An arginine stands out from a helix near the target's C-terminus, a long, positively charged side chain next to a cluster of hydrophobic ones. The target is a UPF0758 domain-containing protein from Deltaproteobacteria bacterium RBG_13_52_11, possibly just one domain of it, and the binder is an antibody Fv. All structures and outcomes here come from computer prediction, and none has been tested at the bench.

The target sequence: MDTAPGQRWRHPGGKLRELGPKNLSDAELLAILISAGIKGKPAEKIAEEILARFGSFKGMVNQPLKKFLEIKGLGAVKIHRIAAAFEIARRMGGRQ

The starting antibody: VH: QVQLVQSGGGLVQPGGSLRVSCAASGFTLSDYYMDWVRQAPGKGFEWVGRSKDKTYHYTTEYAASVRGRFTISRHTSEDLLYLELNTVKTEDTAVYFCARGIENTLTIGGSVVYLDIWGQGTMVTVSS VL: DIQMTQSPSSVSASVGDRVIITCRASQGINDYLAWYQQKPGRAPRLLIYDASTLQSGVPSRFSGRGSGTEFTLTINSLQPEDFATYYCQQYLNYSTTFGGGTKVEIK

Predicted starting complex, target first:
Amino acid sequence: MDTAPGQRWRHPGGKLRELGPKNLSDAELLAILISAGIKGKPAEKIAEEILARFGSFKGMVNQPLKKFLEIKGLGAVKIHRIAAAFEIARRMGGRQ
Amino acid sequence: QVQLVQSGGGLVQPGGSLRVSCAASGFTLSDYYMDWVRQAPGKGFEWVGRSKDKTYHYTTEYAASVRGRFTISRHTSEDLLYLELNTVKTEDTAVYFCARGIENTLTIGGSVVYLDIWGQGTMVTVSS
Amino acid sequence: DIQMTQSPSSVSASVGDRVIITCRASQGINDYLAWYQQKPGRAPRLLIYDASTLQSGVPSRFSGRGSGTEFTLTINSLQPEDFATYYCQQYLNYSTTFGGGTKVEIK
């Protein structure tokens, strides 16, 4: 069984596929970059904690990478994926 | 030796224009963020603007007080940085410093910059 | 913009004195604070960056402390060449700002 009745996806990746990226929340976008959570804490909860800590994507800008390590479930690899996404955006001329 | 040598400046009437130049030696200018900072006589420092390095295509940012009137540009093959002051006002009277920016890359977004090498400064006087 | 309040505005001191200069930021700036020394008619010289890291070539009598909103520069055993004006700079974002300066004068 892939999903509950009436639900077409389980994860933000499936939601992105079915509805497109515009229909994801900020936390769901971050959860895709995080990819997998840890035992007892799914990627969506980690993403929600990041946004609660820093307020927004804009609030994450210029924060030291070590502040992200304080969030349980957010190790170096996941932080590097987020940093890479923000760097891509910065090189396109968008500021975050 | 690493240094920044400035030239240009002088007296200009309100509404006029002039250019201040900054030459790098001992390092490759295109690899660094470069800032302009000014100091009015007897006062502290006011940041004027920034040119990013070649990774970000030398895009510029300006303080609100000068945006739309001042332009930062580079002559990349000559290791020269310019500040063009246009439509100047008496409150633009200051010593103008160019400075090399060191970016802290251990952040998300990477925009934290301190200034490790400064030019000697160039006086600009806006007076009728 | 982040306001930097620097105190005192001036201090009279003798050679050998310990001098403490304070900067306060209007909001948290992590450790993104630098200290500069400027002598009359000269360019500023970077002393300390990231709140507490001593720039290469700067004497160890200079030290910096602080994080968040409160920062200090300490000059232990003031020397004749230390009579100058000192400025802090916050660089949390592109819109960097400076403190108003502290002039250290001969008593």
């Amino acid at each position: 069984m892939d999903t509950a009745p009436g639900q077409r996806w389980r994860h933000p990746g499936g939601k992105l596929r079915e509805l497109g990226p515009k229909n994801l929340s900020d936390a769901e976008l971050l959860a895709i970059l995080i990819s997998a959570g840890i035992k007892g804490k799914p990627a969506e909860k980690i993403a929600e904690e990041i946004l609660a800590r820093f307020g927004s994507f804009k609030g994450m800008v210029n924060q030291p990478l070590k502040k992200f390590l304080e969030i349980k479930g957010l190790g170096a690899v996941k932080i590097h994926r987020i940093a890479a996404a923000f760097e891509i955006a910065r090189r396109m001329g968008g500021r975050q | 030796q690493v240094q920044l040598v400035q030239s240009g400046g002088g007296l200009v009437q309100p509404g006029g224009s002039l250019r201040v130049s900054c030459a790098a030696s001992g390092f490759t200018l295109s690899d660094y963020y470069m800032d302009w900072v000014r100091q009015a006589p007897g006062k502290g420092f006011e940041w004027v603007g920034r040119s990013k390095d070649k990774t970000y295509h030398y895009t510029t940012e300006y303080a609100a007080s000068v945006r739309g009137r001042f332009t930062i540009s580079r002559h990349t093959s000559e290791d020269l940085l310019y500040l063009e002051l246009n439509t100047v006002k008496t409150e633009d009277t200051a010593v103008y410093f160019c400075a090399r920016g060191i970016e802290n890359t251990l952040t998300i977004g990477g925009s934290v910059v301190y200034l490790d090498i400064w030019g000697q400064g160039t006086m600009v006087t806006v007076s009728s | 913009d982040i306001q930097m309040t620097q105190s005192p505005s001036s201090v009279s001191a003798s050679v050998g004195d310990r001098v403490i200069i304070t900067c306060r930021a209007s909001q948290g700036i992590n450790d993104y604070l630098a200290w500069y020394q400027q002598k009359p008619g000269r360019a500023p010289r970077l002393l300390i960056y990231d709140a507490s890291t001593l720039q290469s070539g700067v004497p160890s009598r200079f030290s910096g402390r602080g994080s968040g909103t409160e920062f200090t520069l300490t000059i232990n055993s003031l020397q004749p060449e230390d009579f100058a004006t000192y400025y802090c700079q916050q660089y949390l974002n592109y819109s960097t700002t400076f403190g108003g300066g502290t002039k250290v004068e001969i008593k």

Antibody residues carry HC or LC for heavy or light chain and are numbered sequentially along each chain; residues without a chain label belong to the target. The arginine is R90, which HC CDR2 and HC CDR3 both reach. HC CDR3 also runs along N62, Q63, P64 and L65 and sets HC I108 into the hydrophobic cluster, while the light chain meets N62, P64 and K67. Each round alters the best design so far, the template, and is judged against it.

The opening swap is HC L106->W, in CDR3, where the leucine makes a backbone-to-backbone hydrogen bond with L65. Predicted affinity is essentially unchanged, and the template stays. The tryptophan packs against L65, but the backbone bond is no longer seen and HC I108 loses touch with M60, so the new packing may only offset what is given up.

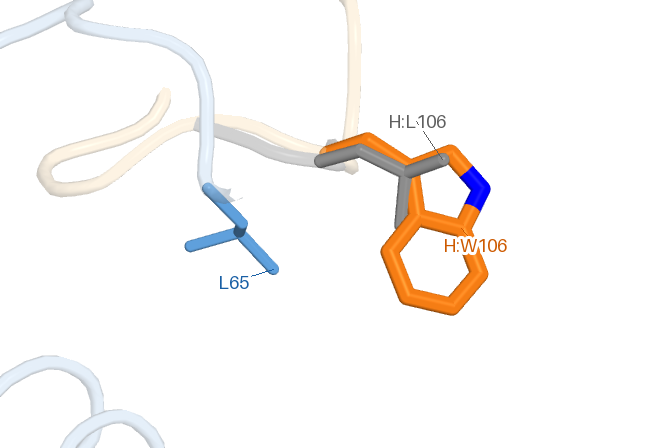
HC L106->W beside target L65, with the old side chain in gray, the new one in orange and the target in blue. Dashes in these pictures mark polar contacts in a single prediction; the description keeps to bonds found in a majority of the models.

HC G110->W puts a large ring further along the loop, on a glycine whose backbone hydrogen-bonds to R90. Predicted affinity falls. The complex cannot be placed with confidence, so there are no new contacts to read; a plausible guess is that the loop has no room here for an indole.

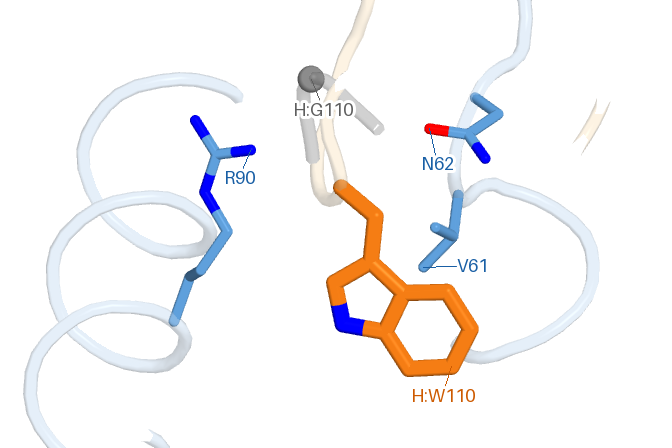
HC G110->W with target V61, N62 and R90.

Over in the light chain's CDR1, LC N30->Y replaces an asparagine that rests on P64 and hydrogen-bonds to K67. Predicted affinity holds level. The tyrosine hydrogen-bonds to Q63 instead and lies against Q63, P64 and K67, while HC I108 again lets go of M60. Broader contact at this edge apparently brings no net benefit.

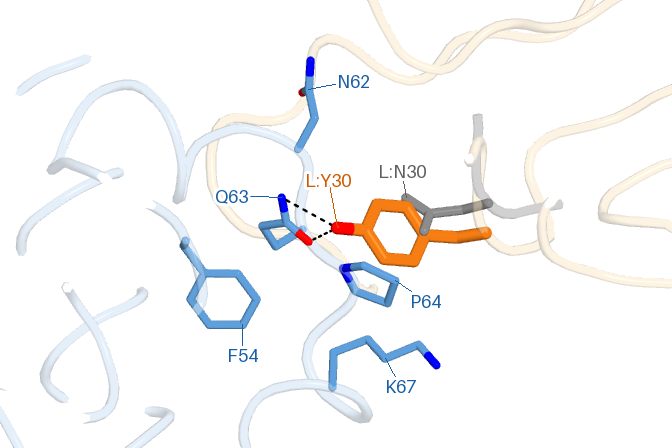
LC N30->Y with target F54, N62, Q63, P64 and K67.

HC G110->N tries a smaller, polar side chain at the glycine that bonds to R90. Predicted affinity falls, and the swap is dropped. The backbone bond to R90 survives, so the contacts do not explain the loss. With both tryptophan and asparagine disfavored, I suspect the loop needs glycine's compactness or its conformational freedom.

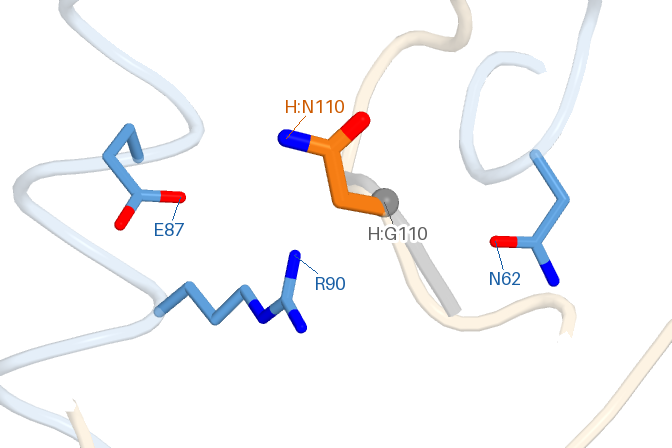
HC G110->N with target N62, E87 and R90.

The next round pairs LC N30->L with LC Y32->R. The asparagine contacts P64 and K67, and the tyrosine only grazes N62 and P64. There is no real movement in predicted affinity. The leucine keeps the P64 packing without the K67 hydrogen bond, and the arginine finds the backbone of N62. One bond may be replacing another, though the pair cannot be separated.

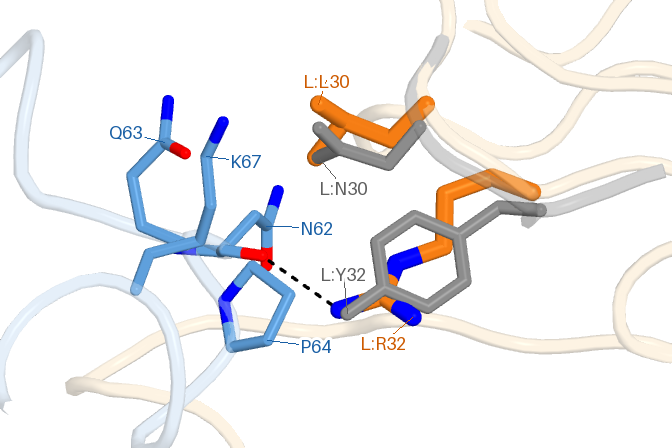
LC N30->L and LC Y32->R with target N62, Q63, P64 and K67.

HC K52->Q removes a positive charge from CDR2, at a lysine with no consistent hold on the target. Predicted affinity stays about where it was. The glutamine makes no lasting contact either, which probably accounts for the indifference, although the HC I108 contact with M60 drops out.

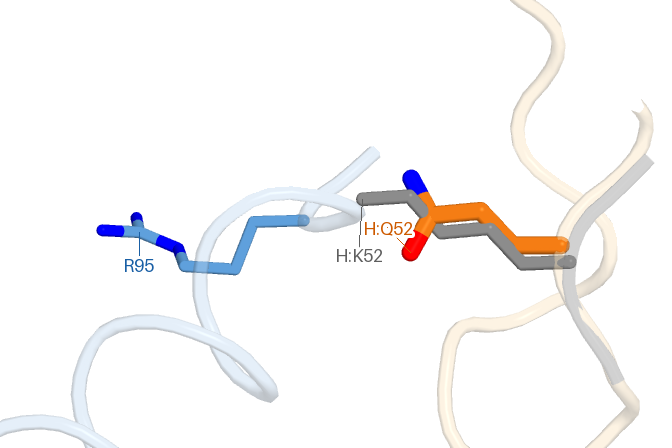
HC K52->Q with target R95.

HC L106->M offers a flexible, unbranched side chain in place of the leucine that pairs with the backbone of L65. The change leaves predicted affinity much the same, and it is not kept. Methionine makes the same backbone bond, as one would expect of an interaction that does not involve the side chain.

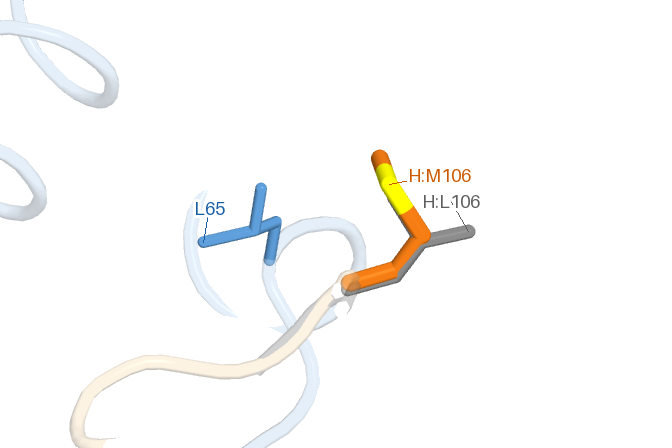
HC L106->M with target L65.

Two CDR3 swaps then come together, HC G109->N and LC N93->L. The glycine hydrogen-bonds to R90 through its backbone, and the light-chain asparagine just brushes N62. Predicted affinity falls, and no reliable binding arrangement emerges. Given the behavior of neighboring HC G110, losing the glycine is the natural suspect, but neither swap is tested alone.

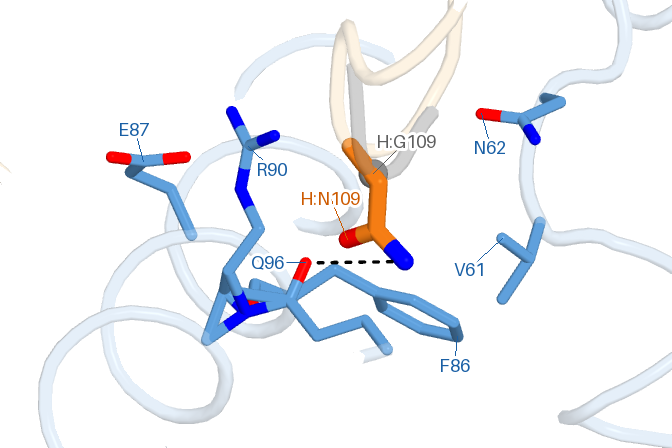
HC G109->N with target V61, N62, F86, E87, R90 and Q96.

LC N30->Q lengthens by one carbon the amide that sits on P64 and bonds to K67. Predicted affinity is unmoved. The glutamine leans on both residues without forming the hydrogen bond, which suggests that this bond is worth little or is easily replaced by packing.

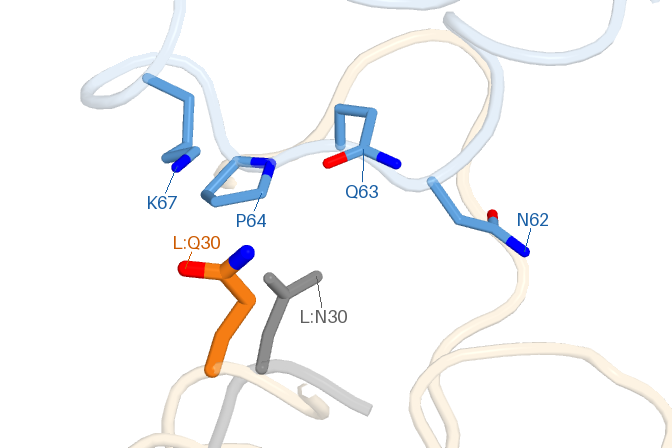
LC N30->Q with target N62, Q63, P64 and K67.

With HC L106->Y, another aromatic takes the place of the leucine paired with L65. Predicted affinity shows no appreciable change, so the starting design is still the template. The backbone bond persists, and HC I108 loses its M60 contact. Tryptophan, methionine and tyrosine all seem to serve about as well as leucine here.

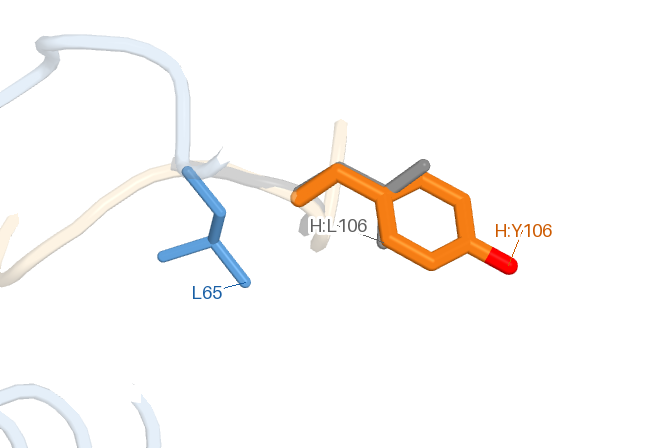
HC L106->Y with target L65.

HC I108->L alters the residue that sits among M60, L65, F68, I82, A83 and F86 while its backbone hydrogen-bonds to those of N62 and Q63. Predicted affinity rises, and this becomes the template. Leucine touches the same residues and keeps the backbone bonds, while HC T107 slips off Q63. The contacts alone do not explain the gain. Moving the branch point one carbon outward may let the side chain fit the pocket more comfortably.

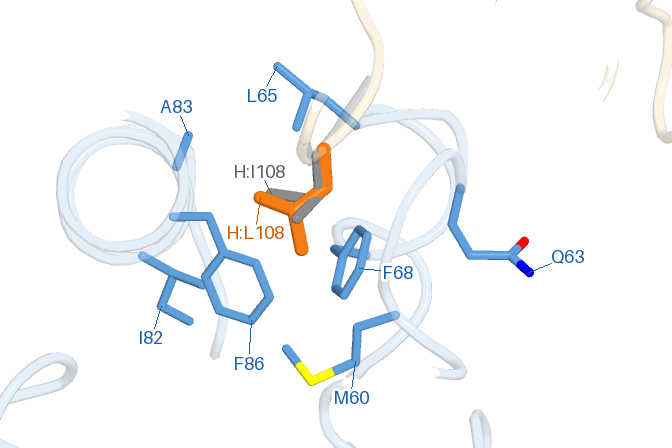
HC I108->L with target M60, Q63, L65, F68, I82, A83 and F86.

HC Y56->D changes a CDR2 tyrosine that hydrogen-bonds to E87 and R90 and packs against E87, R90 and R91. Up goes the predicted affinity, and the aspartate joins HC L108 in the template. It forms a salt bridge with R90, and HC T107 regains Q63, while R90 gives up its salt bridge to HC E103 and its hydrogen bond to HC G110. A short, well-placed carboxylate seems to suit this arginine better than the ring's wider spread of contacts does.

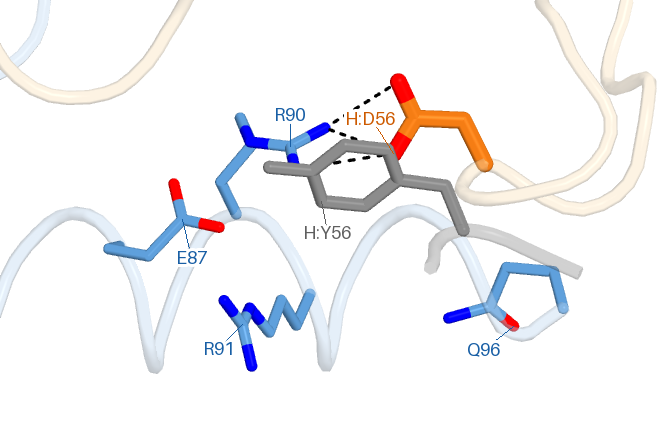
HC Y56->D with target E87, R90, R91 and Q96.

HC D56->W exchanges that aspartate, the salt-bridge partner of R90, for the largest aromatic. Predicted affinity falls sharply, and the aspartate stays. The variant has no trustworthy docked structure. Removing the charge probably hurts, and since tyrosine did dock here, the size or shape of the indole may add to the damage.

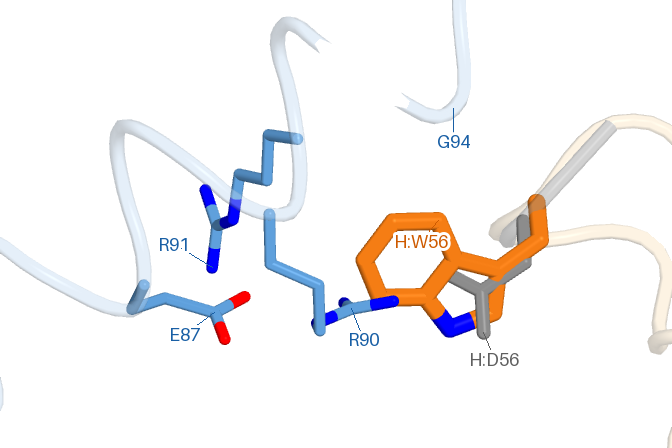
HC D56->W overlaid on the template's pose, with target E87, R90, R91 and G94.

HC Y33->Q comes together with HC L106->V. The CDR1 tyrosine makes only glancing contact with R90, and the leucine has its backbone bond to L65. The pair brings a large fall in predicted affinity. Valine keeps that bond and glutamine has no regular target contact, so little visibly changes. The tyrosine may support the surrounding loops, or a beta-branched residue may strain CDR3; this round cannot tell us which.

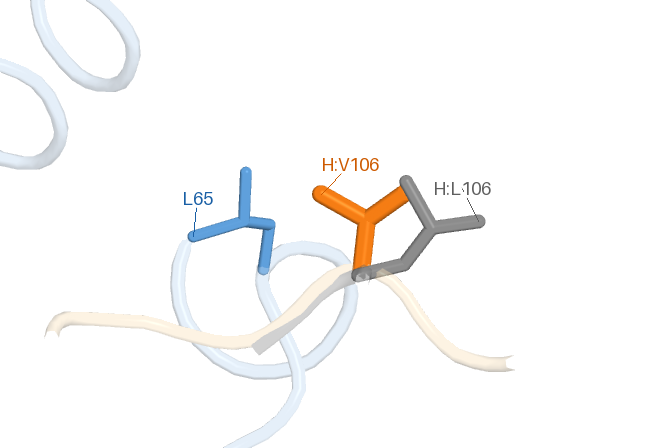
HC L106->V with target L65.

HC T107->F and HC S111->P act on either side of the pocket leucine. The threonine lies against N62 and Q63, and the serine has a backbone hydrogen bond to N62. Predicted affinity falls a long way. The pose shifts, and the loop appears to slip by one residue: HC F107 takes over the pocket, also reaching I79, along with the backbone bonds to N62 and Q63, and HC T105 replaces HC L106 opposite L65. The proline makes no stable contact, HC L108 loses M60, and the HC D56 salt bridge breaks. Filling the pocket seems insufficient when the rest is out of register, though the blame cannot be assigned to either swap.

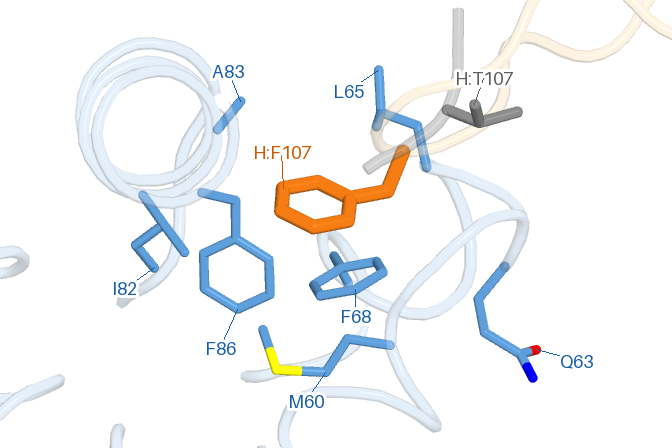
HC T107->F with target M60, Q63, L65, F68, I82, A83 and F86.

HC L106->M returns, now alongside LC L92->G. Both leucines make backbone hydrogen bonds, the heavy-chain one to L65 and the light-chain one, in CDR3, to N62. Predicted affinity rises, and both swaps enter the template. Methionine keeps the L65 bond, whereas glycine retains only a faint contact with N62, so no new interaction accounts for the gain. Methionine alone was neutral on an earlier template, which hints that the glycine helps, perhaps by relieving crowding, but the glycine is never tried by itself.

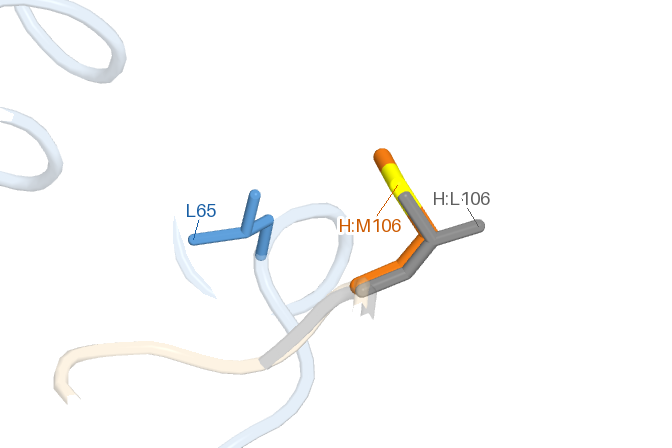
HC L106->M with target L65.

HC M106->N and LC N30->S put small polar residues at both positions. The methionine pairs with the L65 backbone, and the asparagine now hydrogen-bonds to Q63 and K67 as well as resting on P64. Predicted affinity falls steeply, and the template is retained. HC N106 keeps the backbone bond, while LC S30 keeps only the P64 packing. Lost hydrogen bonds may contribute, but LC L30 and LC Q30 did without them earlier, so the loss of a large nonpolar side chain at HC 106 is also a candidate.

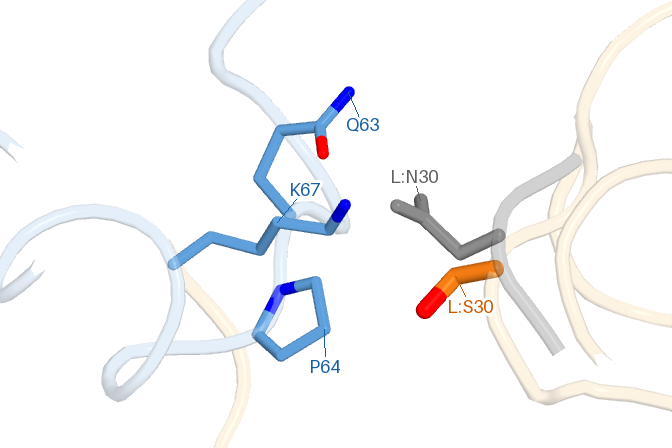
LC N30->S with target Q63, P64 and K67.

The best design overall carries HC Y56->D, HC L106->M, HC I108->L and LC L92->G. Its predicted affinity is far above that of the starting antibody, and its interface is modelled with confidence.

Its sequence: VH: QVQLVQSGGGLVQPGGSLRVSCAASGFTLSDYYMDWVRQAPGKGFEWVGRSKDKTDHYTTEYAASVRGRFTISRHTSEDLLYLELNTVKTEDTAVYFCARGIENTMTLGGSVVYLDIWGQGTMVTVSS VL: DIQMTQSPSSVSASVGDRVIITCRASQGINDYLAWYQQKPGRAPRLLIYDASTLQSGVPSRFSGRGSGTEFTLTINSLQPEDFATYYCQQYGNYSTTFGGGTKVEIK

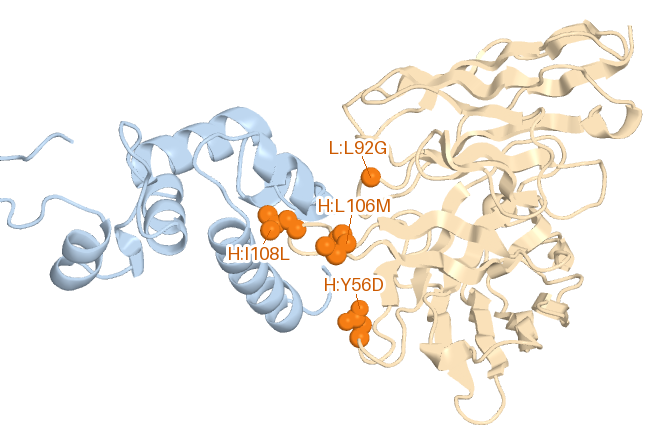
The whole final complex, with the target in pale blue, the antibody in pale orange and the side chains that differ from the start as orange spheres.

For this target, the predictions favor an HC CDR3 that pairs its backbone with N62, Q63 and L65 and places a hydrophobic side chain among M60, L65, F68, I82, A83 and F86, with leucine preferred to isoleucine at HC 108. HC T107, HC S111 and HC V112 support that register along N62 and Q63. For R90 they favor a short acidic partner at HC 56. HC K52 ends up near R90, a like charge, though its removal was tested only on the starting design and made no difference there.

HC 106 accepts leucine, methionine or a large aromatic, and LC 30, which sits on P64, tolerates several side chains without gaining from them. Glycine at LC 92 is favored in company with HC M106. The predictions argue against tryptophan at HC 56 and against replacing HC G110. With less certainty, because these swaps came in pairs, they also discourage replacing HC G109 or HC Y33, putting valine or asparagine at HC 106, and flanking the pocket leucine with phenylalanine at HC 107 and proline at HC 111.